Scientist: The target is a thioesterase superfamily protein from Pseudomonadota: MNLIFRMLWVLIRSLFCARIEDNRFVSEFSLHVLPNDIDINFHMNNGRYLTICDLNRVDIFARSGLLKAMFRRNWIPVIAEHTMTYKKPLGIFERYRVKTEVTHWDEKYFYMKHNFSKDERIAAEGTSKGCVYARGIGVVSPADAIAAVEQDRSK

The starting design is a 70-residue minibinder: SNEANVILALKGIIAVQKSPKLDDDDKDTYSKIMIRFIAAASGKATPEELEALFDREGGDGLIRWFERNQ

The two are predicted to dock like this:
């Protein structure tokens, strides 16, 4: 299945889930390795780990209200950096958990950590950092992005 | 198939519109976000075309349009 459809289904599911209102931005899914996720060795393709993390990000954006805030203001999210360390391969049809947590932010970036696990063992782990960008203006600080979410809630 | 996935996604917009958890502004906003994903995934129309149709005929109109146009 196309990644865009997977992101769309996550978005729909997230709209019916509990909201993130305490700035503890955490997302976790239980997924299976699908035929579209594998390489010729029948293991999850190394690049797919990065794209699977987008599912967690969509969940966080939807449940926090940041997705709405960005859409209303014509802001876009940008990933500036992503790392992934592969420890144990995930084979076709294996069930795994993927978890993303925003660990902190500074004046420019949200910082995230990512964990892929199977049966309580770490299969892969990594980090990313991203920012919010306003077209024609520049970077929107994480503090301003969070304030925009809070402003939308008070209306 | 992509066609089946598009239909399911359009039914997702109807579910959003019927949600007791979202106010009318949120329903409109999230439906339009979902329309952008659907336009990108389907390749059959621009976001602007689907948004205009949605404004006129709602989610059911999007489904009828897609079924007519494959």

How does it sit on the target?

Colleague: The structures and binding effects are all computed, not measured, and may be mistaken. The binder's second helix lies along a largely hydrophobic, helical surface. Binder M34, F37 and A41 cover the target's stretch from I4 to I12, while T29, Y30, K32, I33 and R36 meet target L15, L67, K68 and F71. Binder D25 and D26 form salt bridges with target R72 and K68, respectively. From the first helix, N5 and V6 rest on target F5, and in the connecting loop, S19 and K21 reach target F16.

Scientist: Would you label D25A/D26V a gain, a loss or neutral for binding?

Colleague: A large predicted loss. The edits replace both acids facing target R72 and K68 with nonpolar side chains, and no reliable bound structure emerges. The salt bridges probably help position the helix, though this step cannot separate their roles. The start remains our reference, the best design so far.

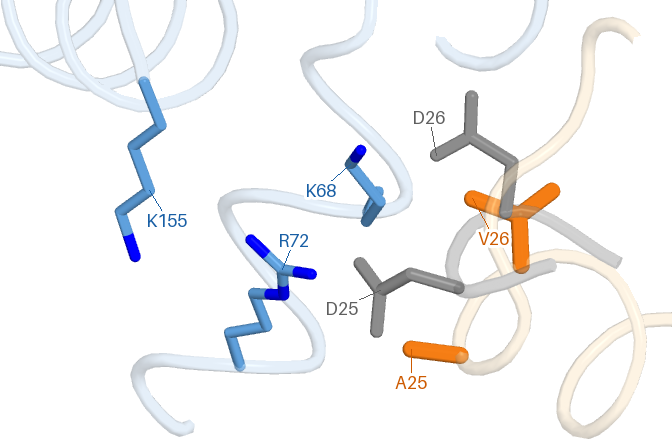
Binder edits D25A/D26V are shown with target K68, R72 and K155, with old side chains gray, new ones orange and target residues blue. Here and below, any dashes link polar atoms that lie close in one sampled model; the text goes by what most predictions agree on, which may be fewer bonds.

Scientist: Is N5E/D26Y a poorer binder than the reference?

Colleague: Yes, it is predicted to be far poorer, so it is dropped. Binder N5 lies against target F5 in the reference, and D26 pairs with target K68, but the variant cannot be placed with confidence. Losing D26 again is a plausible cause, as is putting a charge beside an aromatic ring.

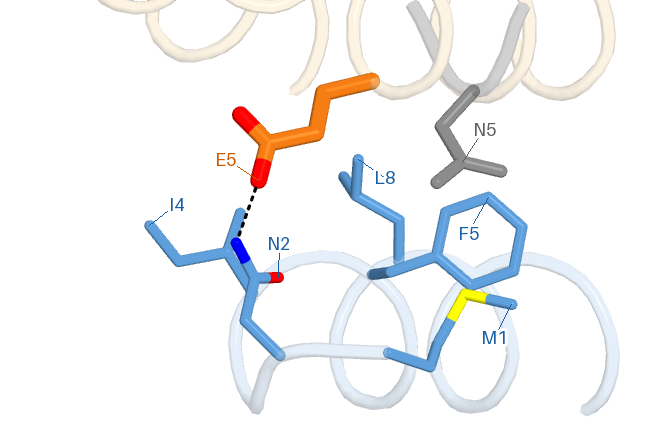
Binder edit N5E is shown with target M1, N2, I4, F5 and L8.

Scientist: L22F/F37L: keep or toss, binding-wise?

Colleague: Keep; predicted binding improves, and this becomes the reference. Binder L22 only grazes target R19, whereas F22 settles against target L15 and F16. Binder A15 and V16 also gain contact with F16, and binder N2 with target F5. The smaller L37 retains target I4 and L8 but gives up M7 and L11. Better packing around the loop may explain the gain, although neither edit is tested alone.

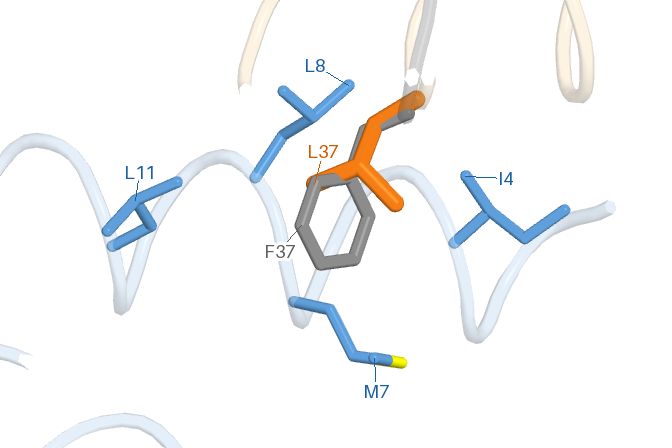
Binder edit F37L is shown with target I4, M7, L8 and L11.

Scientist: With D23S/L53I, is binding tightened or loosened?

Colleague: Seemingly neither, in the prediction, so the reference stands. Neither loop position 23 nor position 53 in the binder's third helix makes steady contact with the target, before or after. Binder A15 slips off target F16 at no apparent cost.

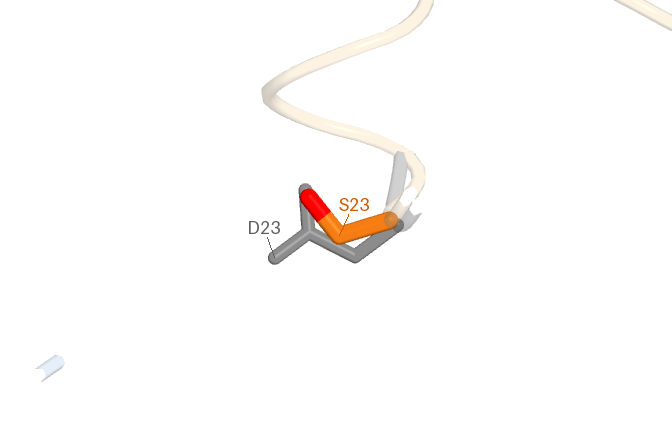
Binder edit D23S is shown, with no target residue near enough to draw.

Scientist: How would binding shift if the binder took on A15L?

Colleague: It is not expected to shift much, and alanine stays. Either side chain touches target F16, so the extra bulk of leucine seems to add little.

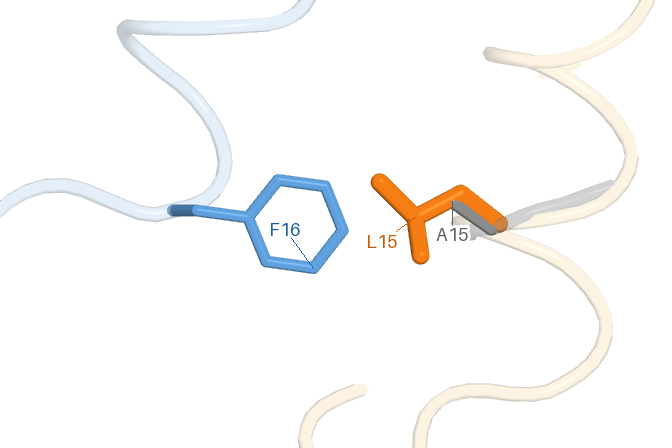
Binder edit A15L is shown with target F16.

Scientist: Is N5V/V16Y a gain, a loss or neutral?

Colleague: A predicted loss, leaving the reference unchanged. Binder V5 adds target M1 to its contact with F5, and Y16 adds target L15 to F16. Binder Y30 and M34 gain contacts too. However, binder A15 and S19 leave target F16, and K21 loses a hydrogen bond to the backbone of target L15. The bulky tyrosine may unsettle the neighboring loop, but its effect is not isolated.

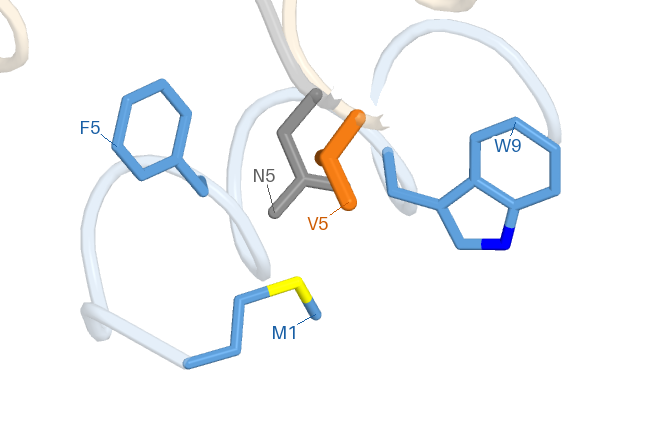
Binder edit N5V is shown with target M1, F5 and W9.

Scientist: Does N5T make a poorer binder than the reference?

Colleague: No, it is predicted to be a better one, and it becomes the reference. Threonine rests on target F5 as asparagine does, but the surrounding contacts rearrange. Binder A4 and L8 take up F5 as binder N2 and V6 release it. Binder L8 also reaches the target's own L8, while M34 loses target L11. A less polar, branched side chain probably seats the first helix better against the ring.

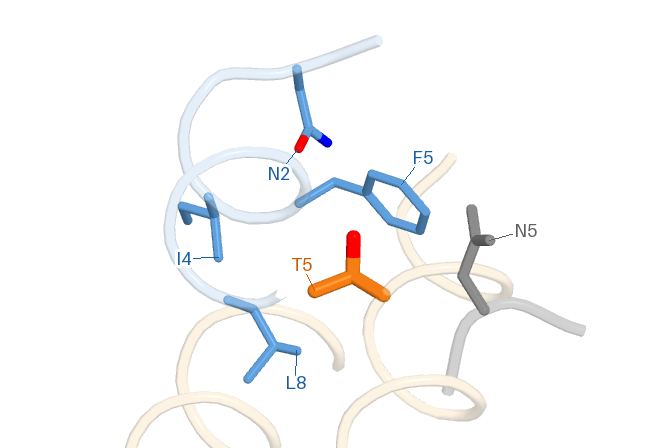
Binder edit N5T is shown with target N2, I4, F5 and L8, with the old binder overlaid on the new pose.

Scientist: G12W/T29Q: keep or toss?

Colleague: Toss; predicted binding worsens sharply, with no dependable bound arrangement. In the reference, binder G12 just brushes target I12, and T29 sits against target K68 and F71. There may be no room for tryptophan where glycine fits, though the longer, polar glutamine could also be responsible.

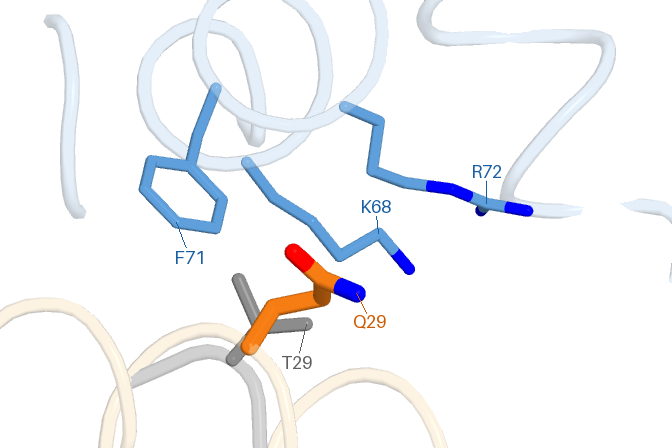
Binder edit T29Q is shown with target K68, F71 and R72.

Scientist: Does L8F/A9M tighten binding or loosen it?

Colleague: It loosens it, by the look of the prediction, so neither edit is kept. Binder F8 meets the same target residues as the leucine: F5, L8, W9 and I12. Binder M9 keeps target L8 and adds I12. Nearby, binder T5 gains target L8 while A4 loses F5. Two larger side chains may crowd an already filled patch.

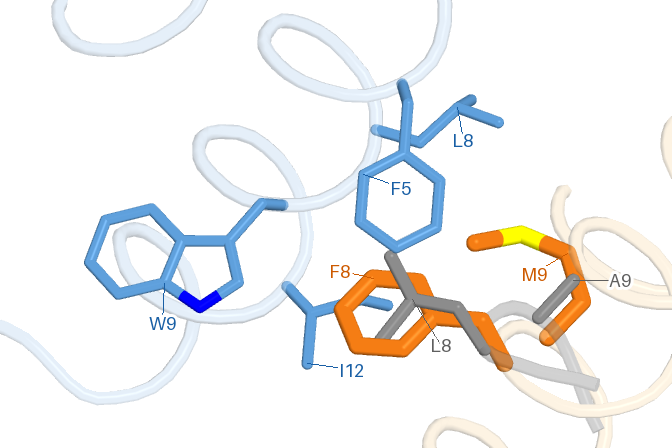
Binder edits L8F/A9M are shown with target F5, L8, W9 and I12.

Scientist: How would binding shift with D23S alone?

Colleague: It is predicted to stay about level, and the reference holds. Neither aspartate nor serine engages the target steadily, in agreement with the earlier paired step.

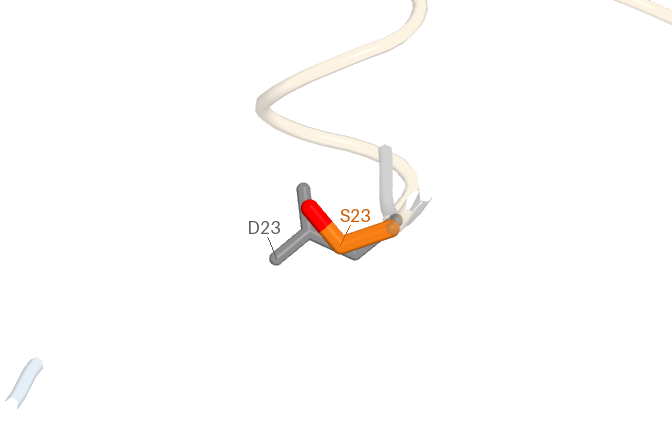
Binder edit D23S is shown, with no target residue within drawing range.

Scientist: How would you label K21I/M34D: gain, loss or neutral?

Colleague: A large predicted loss, and it is set aside. In the reference, binder K21 touches target F16 and hydrogen-bonds to the backbone of target L15 and C17. Its own backbone bonds to target R19, despite their like charges. Binder M34 lies against target L8 and I12. The variant has no trustworthy placement, but burying aspartate among those hydrophobic residues is likely costly, and isoleucine cannot make lysine's side-chain hydrogen bonds.

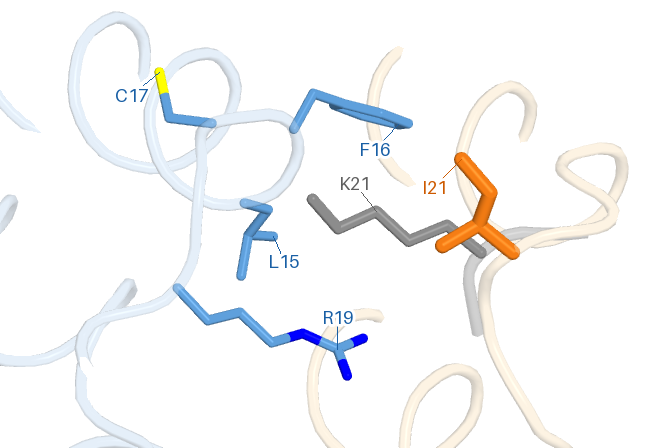
Binder edit K21I is shown with target L15, F16, C17 and R19, with the variant overlaid on the earlier design's pose.

Scientist: Is T5V/L37F a poorer binder than the reference?

Colleague: No, it is modelled as a better one, and both edits carry forward. Binder V5 touches target I4 as well as F5. Restored F37 spans target I4, L8 and L11, where leucine reaches only L8. Binder T29 and R36 lose target F71, but fuller coverage of the hydrophobic patch seems to outweigh that. Either edit could be contributing.

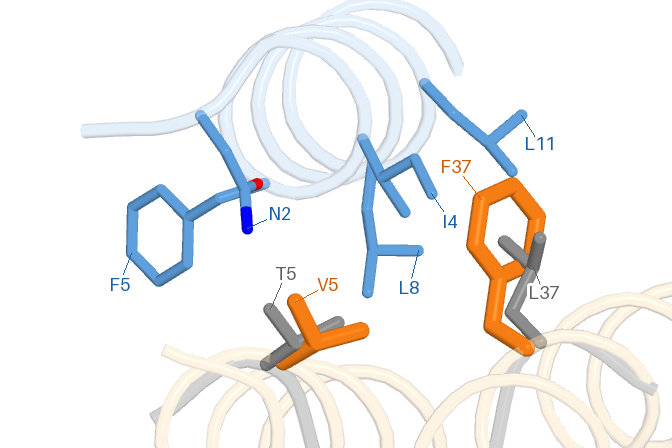
Binder edits T5V/L37F are shown with target N2, I4, F5, L8 and L11.

Scientist: K21Q: keep or toss, as far as binding goes?

Colleague: Either. Predicted binding is about the same, so lysine stays. Glutamine keeps the contact with target F16 but lacks the hydrogen bond to the backbone of target C17. That bond appears dispensable, which casts more suspicion on M34D in the earlier pair without clearing K21I.

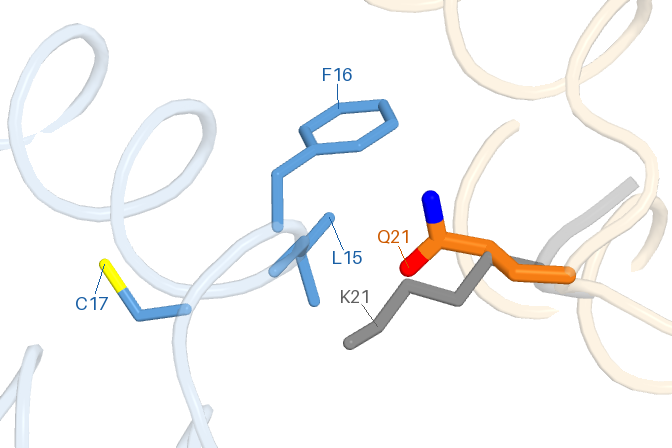
Binder edit K21Q is shown with target L15, F16 and C17.

Scientist: With A9M/Y30I, is binding tightened or loosened?

Colleague: Loosened, according to the prediction, so the reference stands. Binder M9 presses against target L8 and I12, where alanine scarcely reaches L8, and I30 keeps tyrosine's partners, target L15 and K68. Binder D26 and T29 gain contacts around target K68, F71 and R72, but V5 and F37 lose target I4, and F37 also loses L11. Methionine may wedge that end away. Both variants containing A9M fare worse, though each carries another edit.

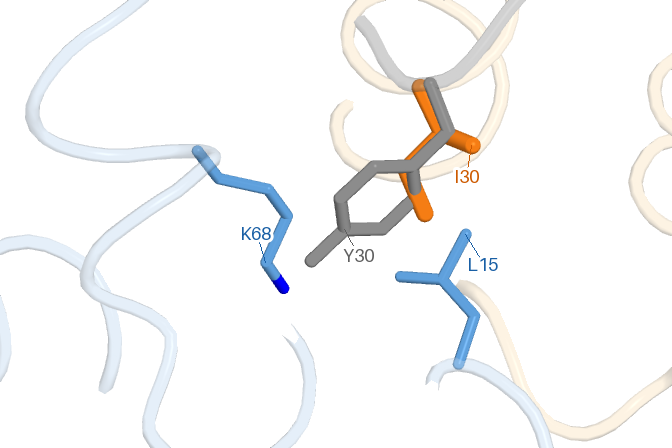
Binder edit Y30I is shown with target L15 and K68.

Scientist: How would binding shift if the binder took on A15W/M34V?

Colleague: It is expected to weaken greatly, so the pair is dropped. Binder W15 still meets target F16, but V34 loses methionine's contact with target I12 and only skims L8. The binder shifts position: its A4 and V5 leave target F5, and its N2 and V6 move in. Valine may be too short to fill the space, tryptophan may push the helix aside, or both.

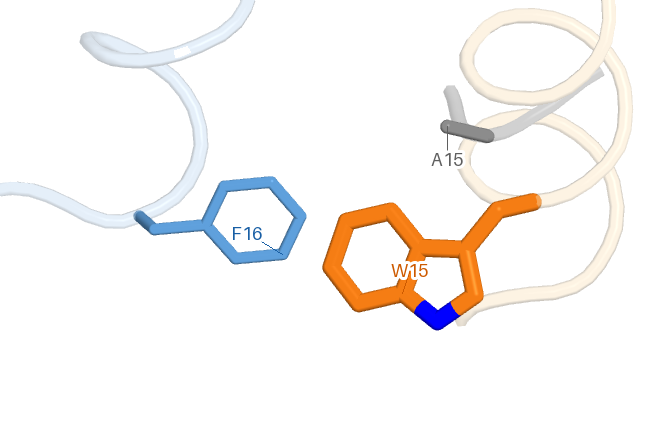
Binder edit A15W is shown with target F16.

Scientist: K32Y/F37V: gain, loss or neutral?

Colleague: Neutral in the prediction, so neither edit is adopted. Binder Y32 leans on target F71 as lysine does, R36 regains that ring, and K21 loses its bond to target C17. Binder V37 hardly reaches target L8, giving up phenylalanine's broad contact with I4, L8 and L11. The contacts do not clearly explain why that costs so little.

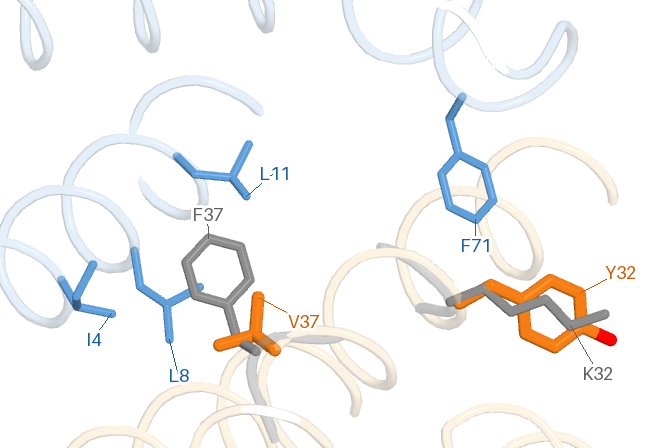
Binder edits K32Y/F37V are shown with target I4, L8, L11 and F71.

Scientist: Which design comes out best overall?

Colleague: The reference established by T5V/L37F: SNEAVVILALKGIIAVQKSPKFDDDDKDTYSKIMIRFIAAASGKATPEELEALFDREGGDGLIRWFERNQ

Because position 37 returns to phenylalanine, it differs from the start only by N5V/L22F. It is predicted to bind far better than the start, with a confidently modelled interface.

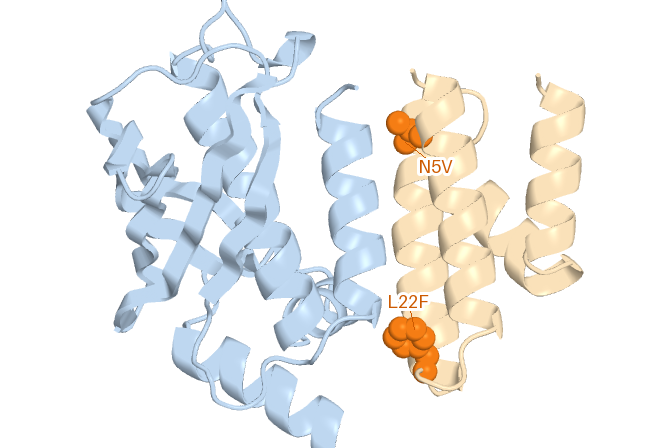
The whole final complex is shown with the target pale blue, the binder pale orange and side chains that differ from the start as orange spheres.

Scientist: So what does this target want from a binder?

Colleague: The predictions favor closely fitted hydrophobic contact along the target's helix from I4 to F16. Near target F5, that means a small branched residue, valine or threonine, at binder position 5, and leucine at 8. Around target L15 and F16, they favor designs with phenylalanine at binder 22, valine at 16 and tyrosine at 30. In between, binder M34 covers target I12 and F37 covers I4, L8 and L11, although position 37 accepts smaller hydrophobic residues in some combinations. On the target's other helix, binder I33 meets L67 and F71, and the favored designs retain acids at 25 and 26 opposite R72 and K68.

The predictions tolerate A15L, K21Q, D23S and L53I. They disfavor variants that remove those acids, put a charged or short residue at binder 34, or add substantial bulk at 8, 9, 12 or 16, or tryptophan at 15. Those cautions all come from paired edits, so the blame on any single position remains an inference.